Interviewer: The target is Rv0786c from Mycobacterium tuberculosis: MQLTHFGHSCLLAEFGQTRLLFDPGTFSHGFEGITGLSAILITHQHPDHIDVTRLPTLLEDNPAAELYADPQTAAQLGEPWRAVHVGDELPLAELTVRAVGGCHAVIHPEIPVIENISYLVGDSKHRARLMHPGDALFVPGEQVDVLATPAAAPWMKISEAVDYLRAVAPARAVPIHQAIVAPDARGIYYGRLTEMTTTDFQVLPEESAVTF

The starting minibinder is: SKQVVVEIFAEFVQRLNAAYDEVKREAEEAGITDGERNQRTFAERAEPLIDEAAQRLIDVMENDPAAAVGPRVVRLSVSYMRFSRNVLGSRFLQ

Predicted starting complex, target first:
């Protein structure tokens, strides 16, 4: 598996020729002009996870890509987007993508909770080679090889990030959602995740593939 | 270049946000607290912005073959402009 981080929550996951793009949002860059996508997967409707200004050209450049989103996003975008419900299993070549979670993390009790799909990507050997939780702290209750772990968010204390990483206990973790923190300050969050967990924590370079 | 699609859409988003702020400010000054009414007022102001951006995309498609803008990209862009209107307008109901 190769992972390329396009900033914030946008990840390209590659399993041989199968290429999955998660959350191409407004704080993400370098995914423009990408081709050969097998699927685009959206966790929820917030602009930092789905940039609708760049989406029409991305779709035109990837006409064979299957398009998946949480039910609220899919309903509003319309066809060819498919709504993904918790418990769904999506066959993508040799992979099985499973939908878990269902709710965005609580921002504030006075703000209505929106839908969020967390995705588990499995292959023939491992049920969860990658988990992309979106904007949620959902614990899948199974072994995860690589967790794309939220490092910072307005809906999360750093203690909750540490506790989430401990609860999932993945073999490896890579941070997402860090675009809301100034570059010079990100090390504060990464330091806590590294020092206070036993997980092999690795910050991905932007726009460069890393083999896992 | 498909860059012109992104630029037209981004300009639309800027104008849409300005219309939202304008409706919000006017409602506050007038003491109007009816969120559904404010959402309808915003939708009414957004409609000509969508129409104008759609026409700019159609003009590029018809008059600039180097841009390689097709009917599918225009339809998707207009649909997603409506998505932006709906998501932003829903803030009046919070």
């Amino acid at each position: 598996m190769q992972l390329t981080h396009f900033g914030h929550s946008c990840l390209l996951a590659e399993f041989g020729q199968t290429r999955l793009l998660f959350d191409p949002g407004t704080f993400s860059h370098g995914f423009e002009g990408i081709t050969g996508l097998s699927a685009i997967l959206i966790t929820h409707q917030h602009p930092d996870h789905i940039d609708v200004t760049r989406l029409p050209t991305l779709l035109e450049d990837n006409p064979a890509a299957e398009l998946y989103a949480d039910p609220q996003t899919a309903a509003q975008l319309g066809e060819p987007w498919r709504a993904v419900h918790v418990g769904d299993e999506l066959p993508l070549a040799e992979l099985t993508v499973r939908a878990v979670g269902g709710c965005h993390a609580v921002i504030h009790p006075e703000i209505p909770v929106i839908e969020n799909i967390s995705y588990l990507v499995g292959d023939s050997k491992h049920r969860a080679r990658l988990m992309h939780p979106g904007d949620a702290l959902f614990v899948p209750g199974e072994q995860v090889d690589v967790l794309a772990t939220p490092a910072a968010a307005p809906w999360m204390k750093i203690s909750e990030a540490v506790d989430y990483l401990r609860a999932v206990a993945p073999a490896r973790a890579v941070p997402i959602h860090q675009a809301i923190v100034a570059p010079d300050a990100r090390g504060i969050y990464y330091g806590r995740l590294t020092e206070m967990t036993t997980t092999d924590f690795q910050v991905l370079p932007e726009e460069s593939a890393v083999t896992f | 270049s498909k860059q012109v699609v992104v630029e037209i859409f981004a300009e639309f988003v800027q104008r849409l946000n300005a219309a939202y702020d304008e409706v919000k400010r006017e409602a506050e000054e007038a003491g109007i607290t009816d969120g559904e009414r404010n959402q309808r007022t915003f939708a009414e102001r957004a409609e000509p912005l969508i129409d104008e951006a759609a026409q700019r995309l159609i003009d590029v498609m018809e008059n600039d073959p180097a841009a390689a803008v097709g009917p599918r990209v225009v339809r998707l862009s207009v649909s997603y402009m409506r998505f932006s209107r709906n998501v932003l307008g829903s803030r009046f109901l919070q």

Designer: All structures and binding effects here are computational predictions, not experimental measurements.

Interviewer: The first round changes binder valine 73 to isoleucine and leucine 76 to tryptophan. Val73 rests against target Glu60, and Leu76 against target Pro56 and Leu59. What happens?

Designer: The pair scores far below the starting design, which remains our reference. No reliable binding pose emerges. Tryptophan may be too bulky there, but neither substitution is tested alone.

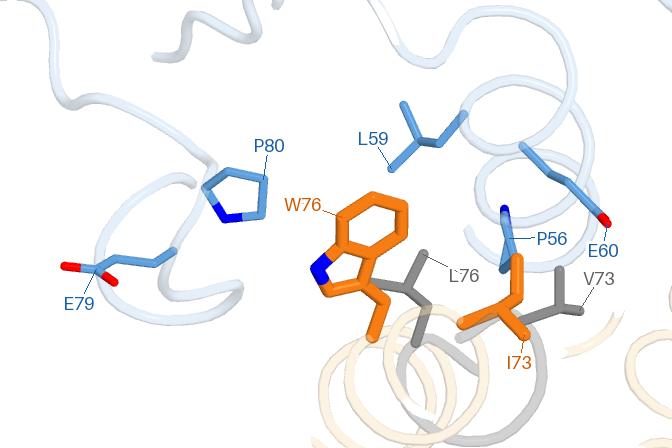
Binder valine 73 to isoleucine and leucine 76 to tryptophan near target Pro56, Leu59 and Glu60, with old side chains gray, new ones orange and target residues blue. Throughout, dashed lines are the polar contacts of just the one model drawn; the text goes by what most predictions agree on, which may be fewer bonds.

Interviewer: What about binder valine 73 to leucine, beside target Glu60, with serine 84 to alanine, which grazes target Val52?

Designer: That scores about level with the reference. Leu73 adds target Pro56 and Ala84 still grazes Val52, but binder Arg72 loses its salt bridge to Glu60. Gains and losses may cancel.

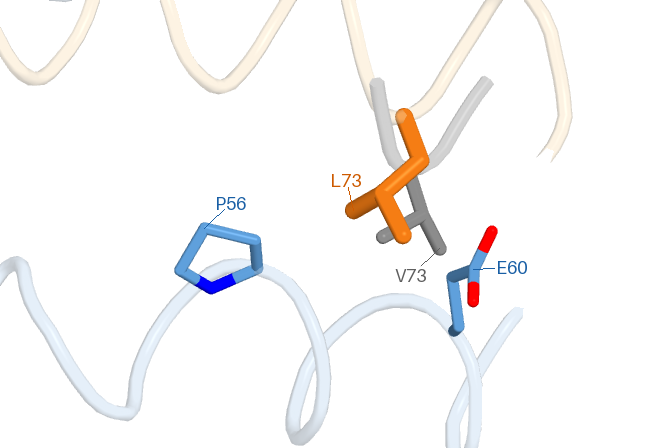
Binder valine 73 to leucine, with target Pro56 and Glu60.

Interviewer: In the binder's first helix, Val6 lies against target Arg54. How does valine 6 to tyrosine fare?

Designer: It scores below the reference. The tyrosine keeps Arg54 and adds a hydrogen bond to target Thr57, so the contacts don't explain the drop.

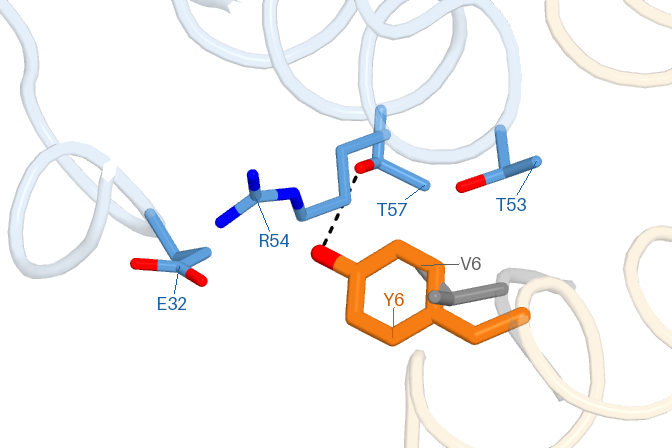
Binder valine 6 to tyrosine, with target Thr53, Arg54 and Thr57.

Interviewer: And valine 87 to glutamate, in the binder's third helix, where the valine only brushes target Gln76?

Designer: There is little change. Glutamate skims target Gln45, His46, Pro47 and Gln76, probably too loosely to matter.

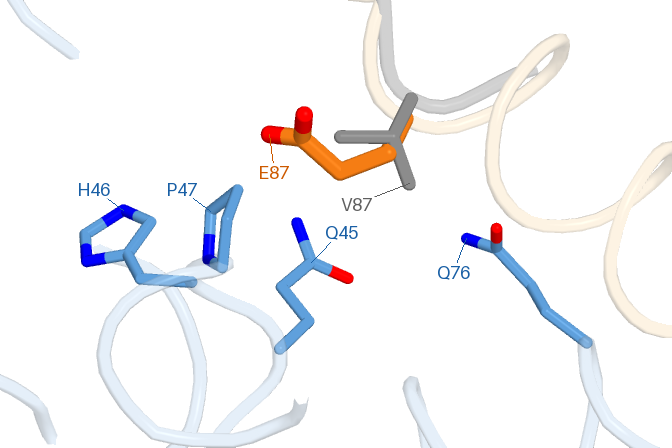
Binder valine 87 to glutamate, with target Gln45, His46, Pro47 and Gln76.

Interviewer: Next come binder lysine 2 to glutamine and phenylalanine 9 to histidine. Lys2 touches target Thr57 and forms a salt bridge with Asp61, while Phe9 covers target Val52 and Thr53.

Designer: Together they score far below the reference, with no dependable placement on the target. Losing the charge pair could hurt, as could making a hydrophobic contact more polar.

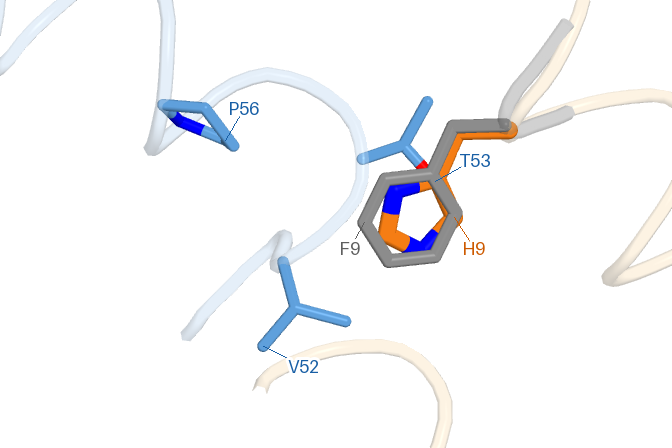
Binder phenylalanine 9 to histidine, with target Val52, Thr53 and Pro56.

Interviewer: What does binder phenylalanine 9 to methionine do at that same contact with target Val52 and Thr53?

Designer: It scores far above the reference and takes its place. Met9 keeps only Thr53, but binder Val13, Phe83 and Val87 gain target Thr53, Ile50 and Gln45, respectively. A flexible hydrophobic chain may let both helices settle better than the rigid ring does.

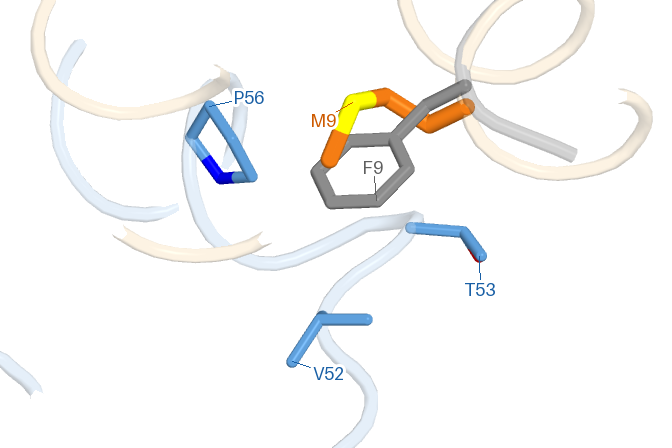
Binder phenylalanine 9 to methionine, with target Val52, Thr53 and Pro56.

Interviewer: Binder Tyr80 contacts target Val52, Leu55, Pro56, Leu59 and Leu77, and hydrogen-bonds to Trp81. What about tyrosine 80 to aspartate?

Designer: That scores far below the Met9 reference, and the pose becomes uncertain. The likely problem is burying a charge against a hydrophobic patch, with nothing to replace the water it sheds.

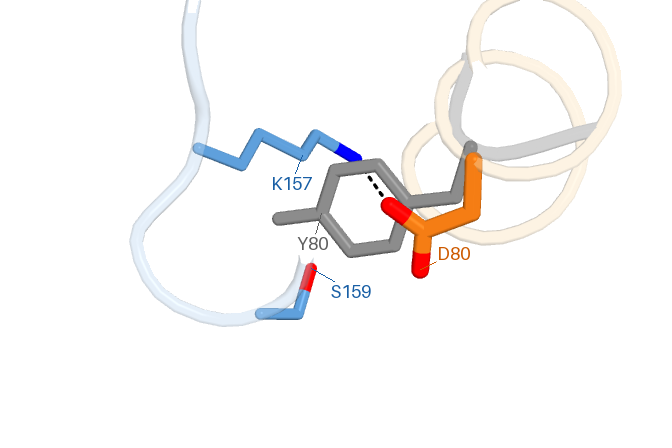
Binder tyrosine 80 to aspartate, with the old binder laid onto the new pose near target Lys157 and Ser159.

Interviewer: Binder Val87 now leans on target Gln45. And valine 87 to glutamine?

Designer: It roughly matches the reference. Glutamine hydrogen-bonds to target Gln45 and Gln76, while binder Phe83 loses target Thr73 and binder Gln94 loses target Pro112. The new bonds may merely offset lost packing.

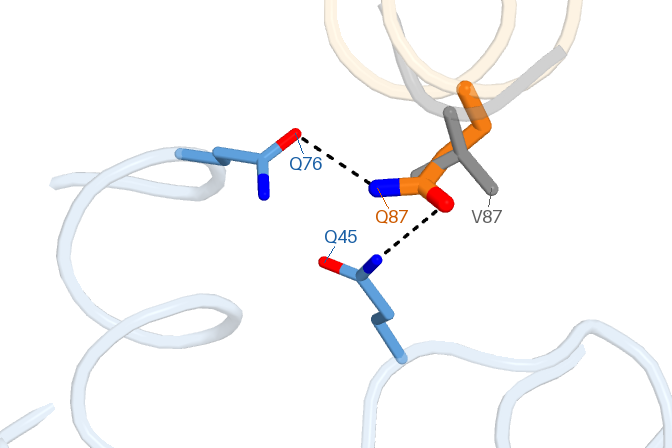
Binder valine 87 to glutamine, with target Gln45 and Gln76.

Interviewer: Next door, binder Asn86 hardly reaches target Gln76. How does asparagine 86 to serine do?

Designer: The result is essentially unchanged. Serine forms a hydrogen bond to Gln76, but such a bond may gain little over bonding to water.

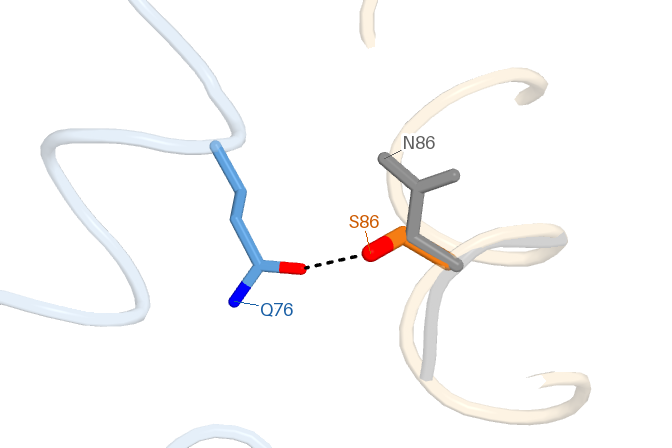
Binder asparagine 86 to serine, with target Gln76.

Interviewer: What about binder tyrosine 80 to threonine, where the tyrosine spans that hydrophobic patch and bonds to target Trp81?

Designer: It scores above the reference and is carried forward with Met9. Threonine keeps target Val52, Leu55 and Pro56, giving up Leu59, Leu77 and Trp81. Meanwhile binder Met9, Val73 and Ser77 all gain target Pro56. A smaller, uncharged residue plausibly lets its neighbours approach more closely.

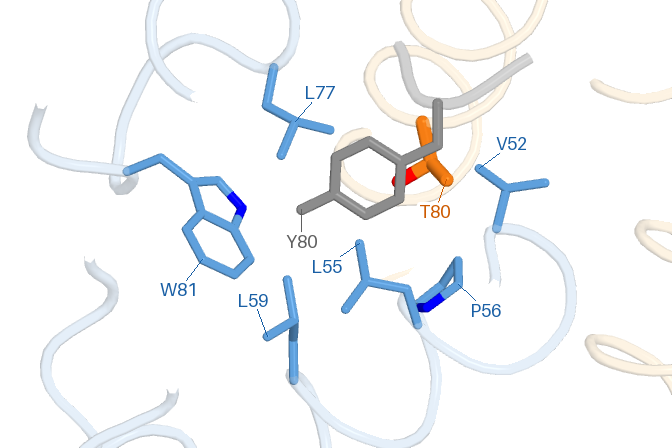
Binder tyrosine 80 to threonine, with target Val52, Leu55, Pro56, Leu59, Leu77 and Trp81.

Interviewer: The next round pairs binder alanine 43 to isoleucine, in the second helix, with serine 90 to glutamate, in the third. Neither original residue consistently touches the target.

Designer: They score about even with the reference and are not kept. Ile43 makes no stable contact either, while Glu90 hydrogen-bonds to target Gln45 and Gln76 without evident benefit to the pair.

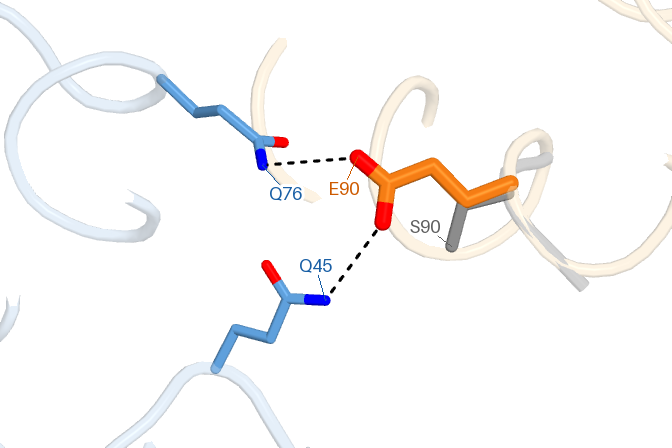
Binder serine 90 to glutamate, with target Gln45 and Gln76.

Interviewer: And binder serine 84 to alanine with arginine 85 to methionine? Ser84 sits against target Val52, and Arg85 has no regular target partner.

Designer: Again there is no real difference. Ala84 keeps Val52 and Met85 finds no partner, so the target probably meets much the same surface.

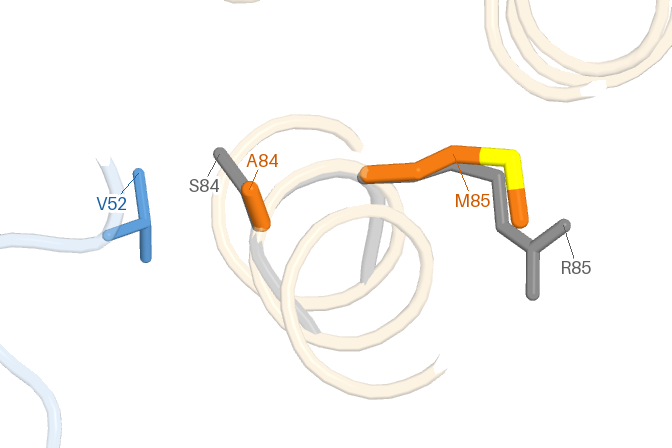
Binder serine 84 to alanine and arginine 85 to methionine, with target Val52.

Interviewer: Now take binder valine 6 to glutamine and glutamine 94 to tyrosine. Val6 lightly touches target Thr53, Arg54 and Thr57, and the binder's terminal Gln94 meets target Pro112.

Designer: This probably scores below the reference. Gln6 contacts target Arg54 and hydrogen-bonds to Thr57, and Tyr94 covers target Ile111 and Pro112. However, binder Thr80 loses target Leu55 and Pro56. Either substitution might shift how the helices sit.

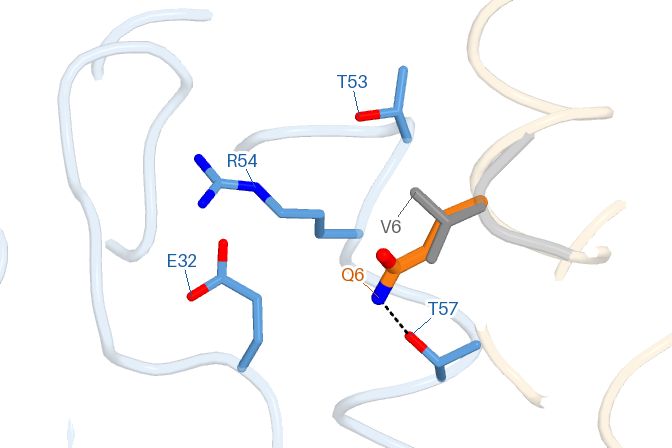
Binder valine 6 to glutamine, with target Thr53, Arg54 and Thr57.

Interviewer: Gly70, in a binder loop, has no lasting target contact. What does glycine 70 to serine do?

Designer: It scores on a par with the reference. Serine hydrogen-bonds to target Glu60, but binder Val73 and Thr80 slip off target Pro56, perhaps an even trade.

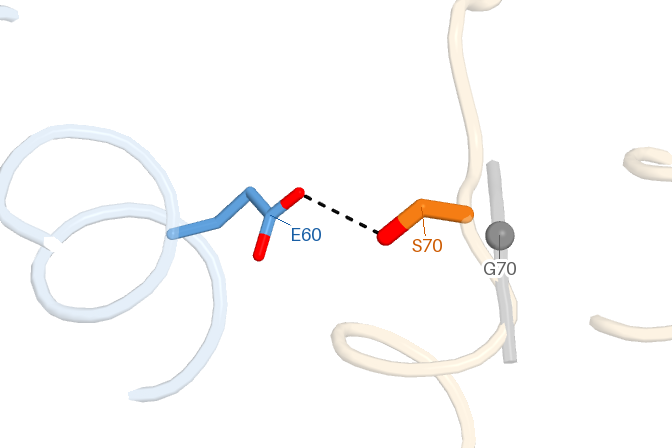
Binder glycine 70 to serine, with target Glu60.

Interviewer: How about binder methionine 9 to histidine with arginine 72 to tyrosine? Met9 touches target Thr53 and Pro56. Arg72 forms a salt bridge with target Glu60, bonds to the Leu59 backbone and touches Pro63.

Designer: The combination scores far below the reference. His9 keeps methionine's partners, but Tyr72 only grazes target Glu60 and Pro80, and packing around target Pro56 and Val52 thins. Losing arginine's polar bonds is a plausible cause, though histidine may contribute too.

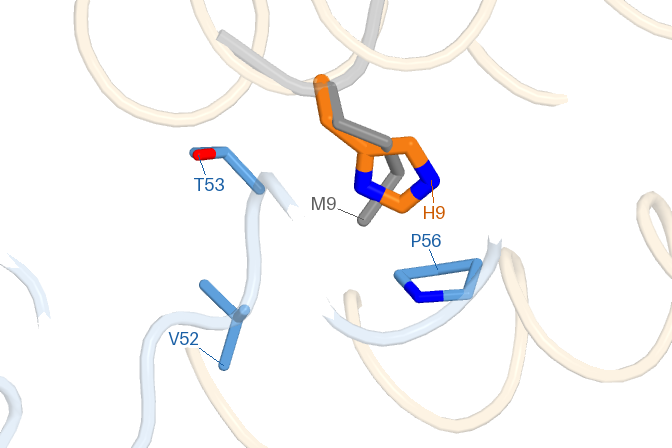
Binder methionine 9 to histidine, with target Val52, Thr53 and Pro56.

Interviewer: And binder threonine 80 to alanine with serine 90 to glutamate? Thr80 meets target Val52, Leu55 and Pro56, while Ser90 has no steady partner.

Designer: This scores slightly above the reference and replaces it. Ala80 retains only target Val52, and Glu90 hydrogen-bonds to target Gln45. Glu90 brings no gain in its other pairing, which hints that the smaller residue at 80 helps, but neither substitution is isolated.

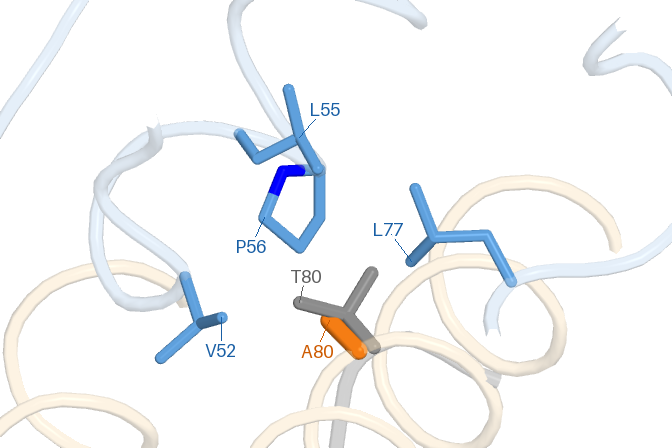
Binder threonine 80 to alanine, with target Val52, Leu55, Pro56 and Leu77.

Interviewer: Which design comes out best overall?

Designer: The one carrying Met9, Ala80 and Glu90, which scores far above the start and has a confidently predicted interface: SKQVVVEIMAEFVQRLNAAYDEVKREAEEAGITDGERNQRTFAERAEPLIDEAAQRLIDVMENDPAAAVGPRVVRLSVSAMRFSRNVLGERFLQ

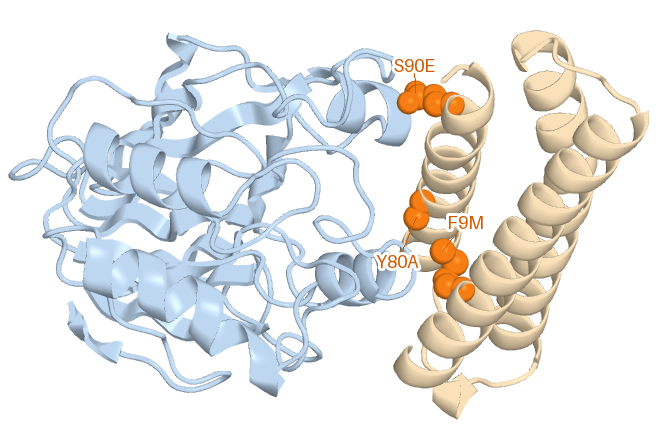
The whole final complex, with the target pale blue, the binder pale orange and the side chains that differ from the start as orange spheres.

Interviewer: So what does this target want from a binder?

Designer: The predictions favor two helices fitted closely around target Val52, Thr53 and Pro56. At binder position 9, flexible, hydrophobic methionine is preferred to phenylalanine. Position 80 does best small and uncharged, as threonine or alanine, even though tyrosine reaches more of the target.

The best design also keeps hydrophobic binder residues Val5, Val6, Val13, Val73, Leu76 and Phe83 against the target. Binder Lys2 and Arg72 supply positive charges for target Asp61 and Glu60, though their importance is inferred only from paired substitutions.

The predictions argue against aspartate at binder position 80 and tyrosine at 6 and, less conclusively, histidine at 9 and tryptophan at 76. Added hydrogen bonds from positions 70, 86, 87 and 90 make little difference, so close packing appears to matter more to predicted binding than extra polar contacts.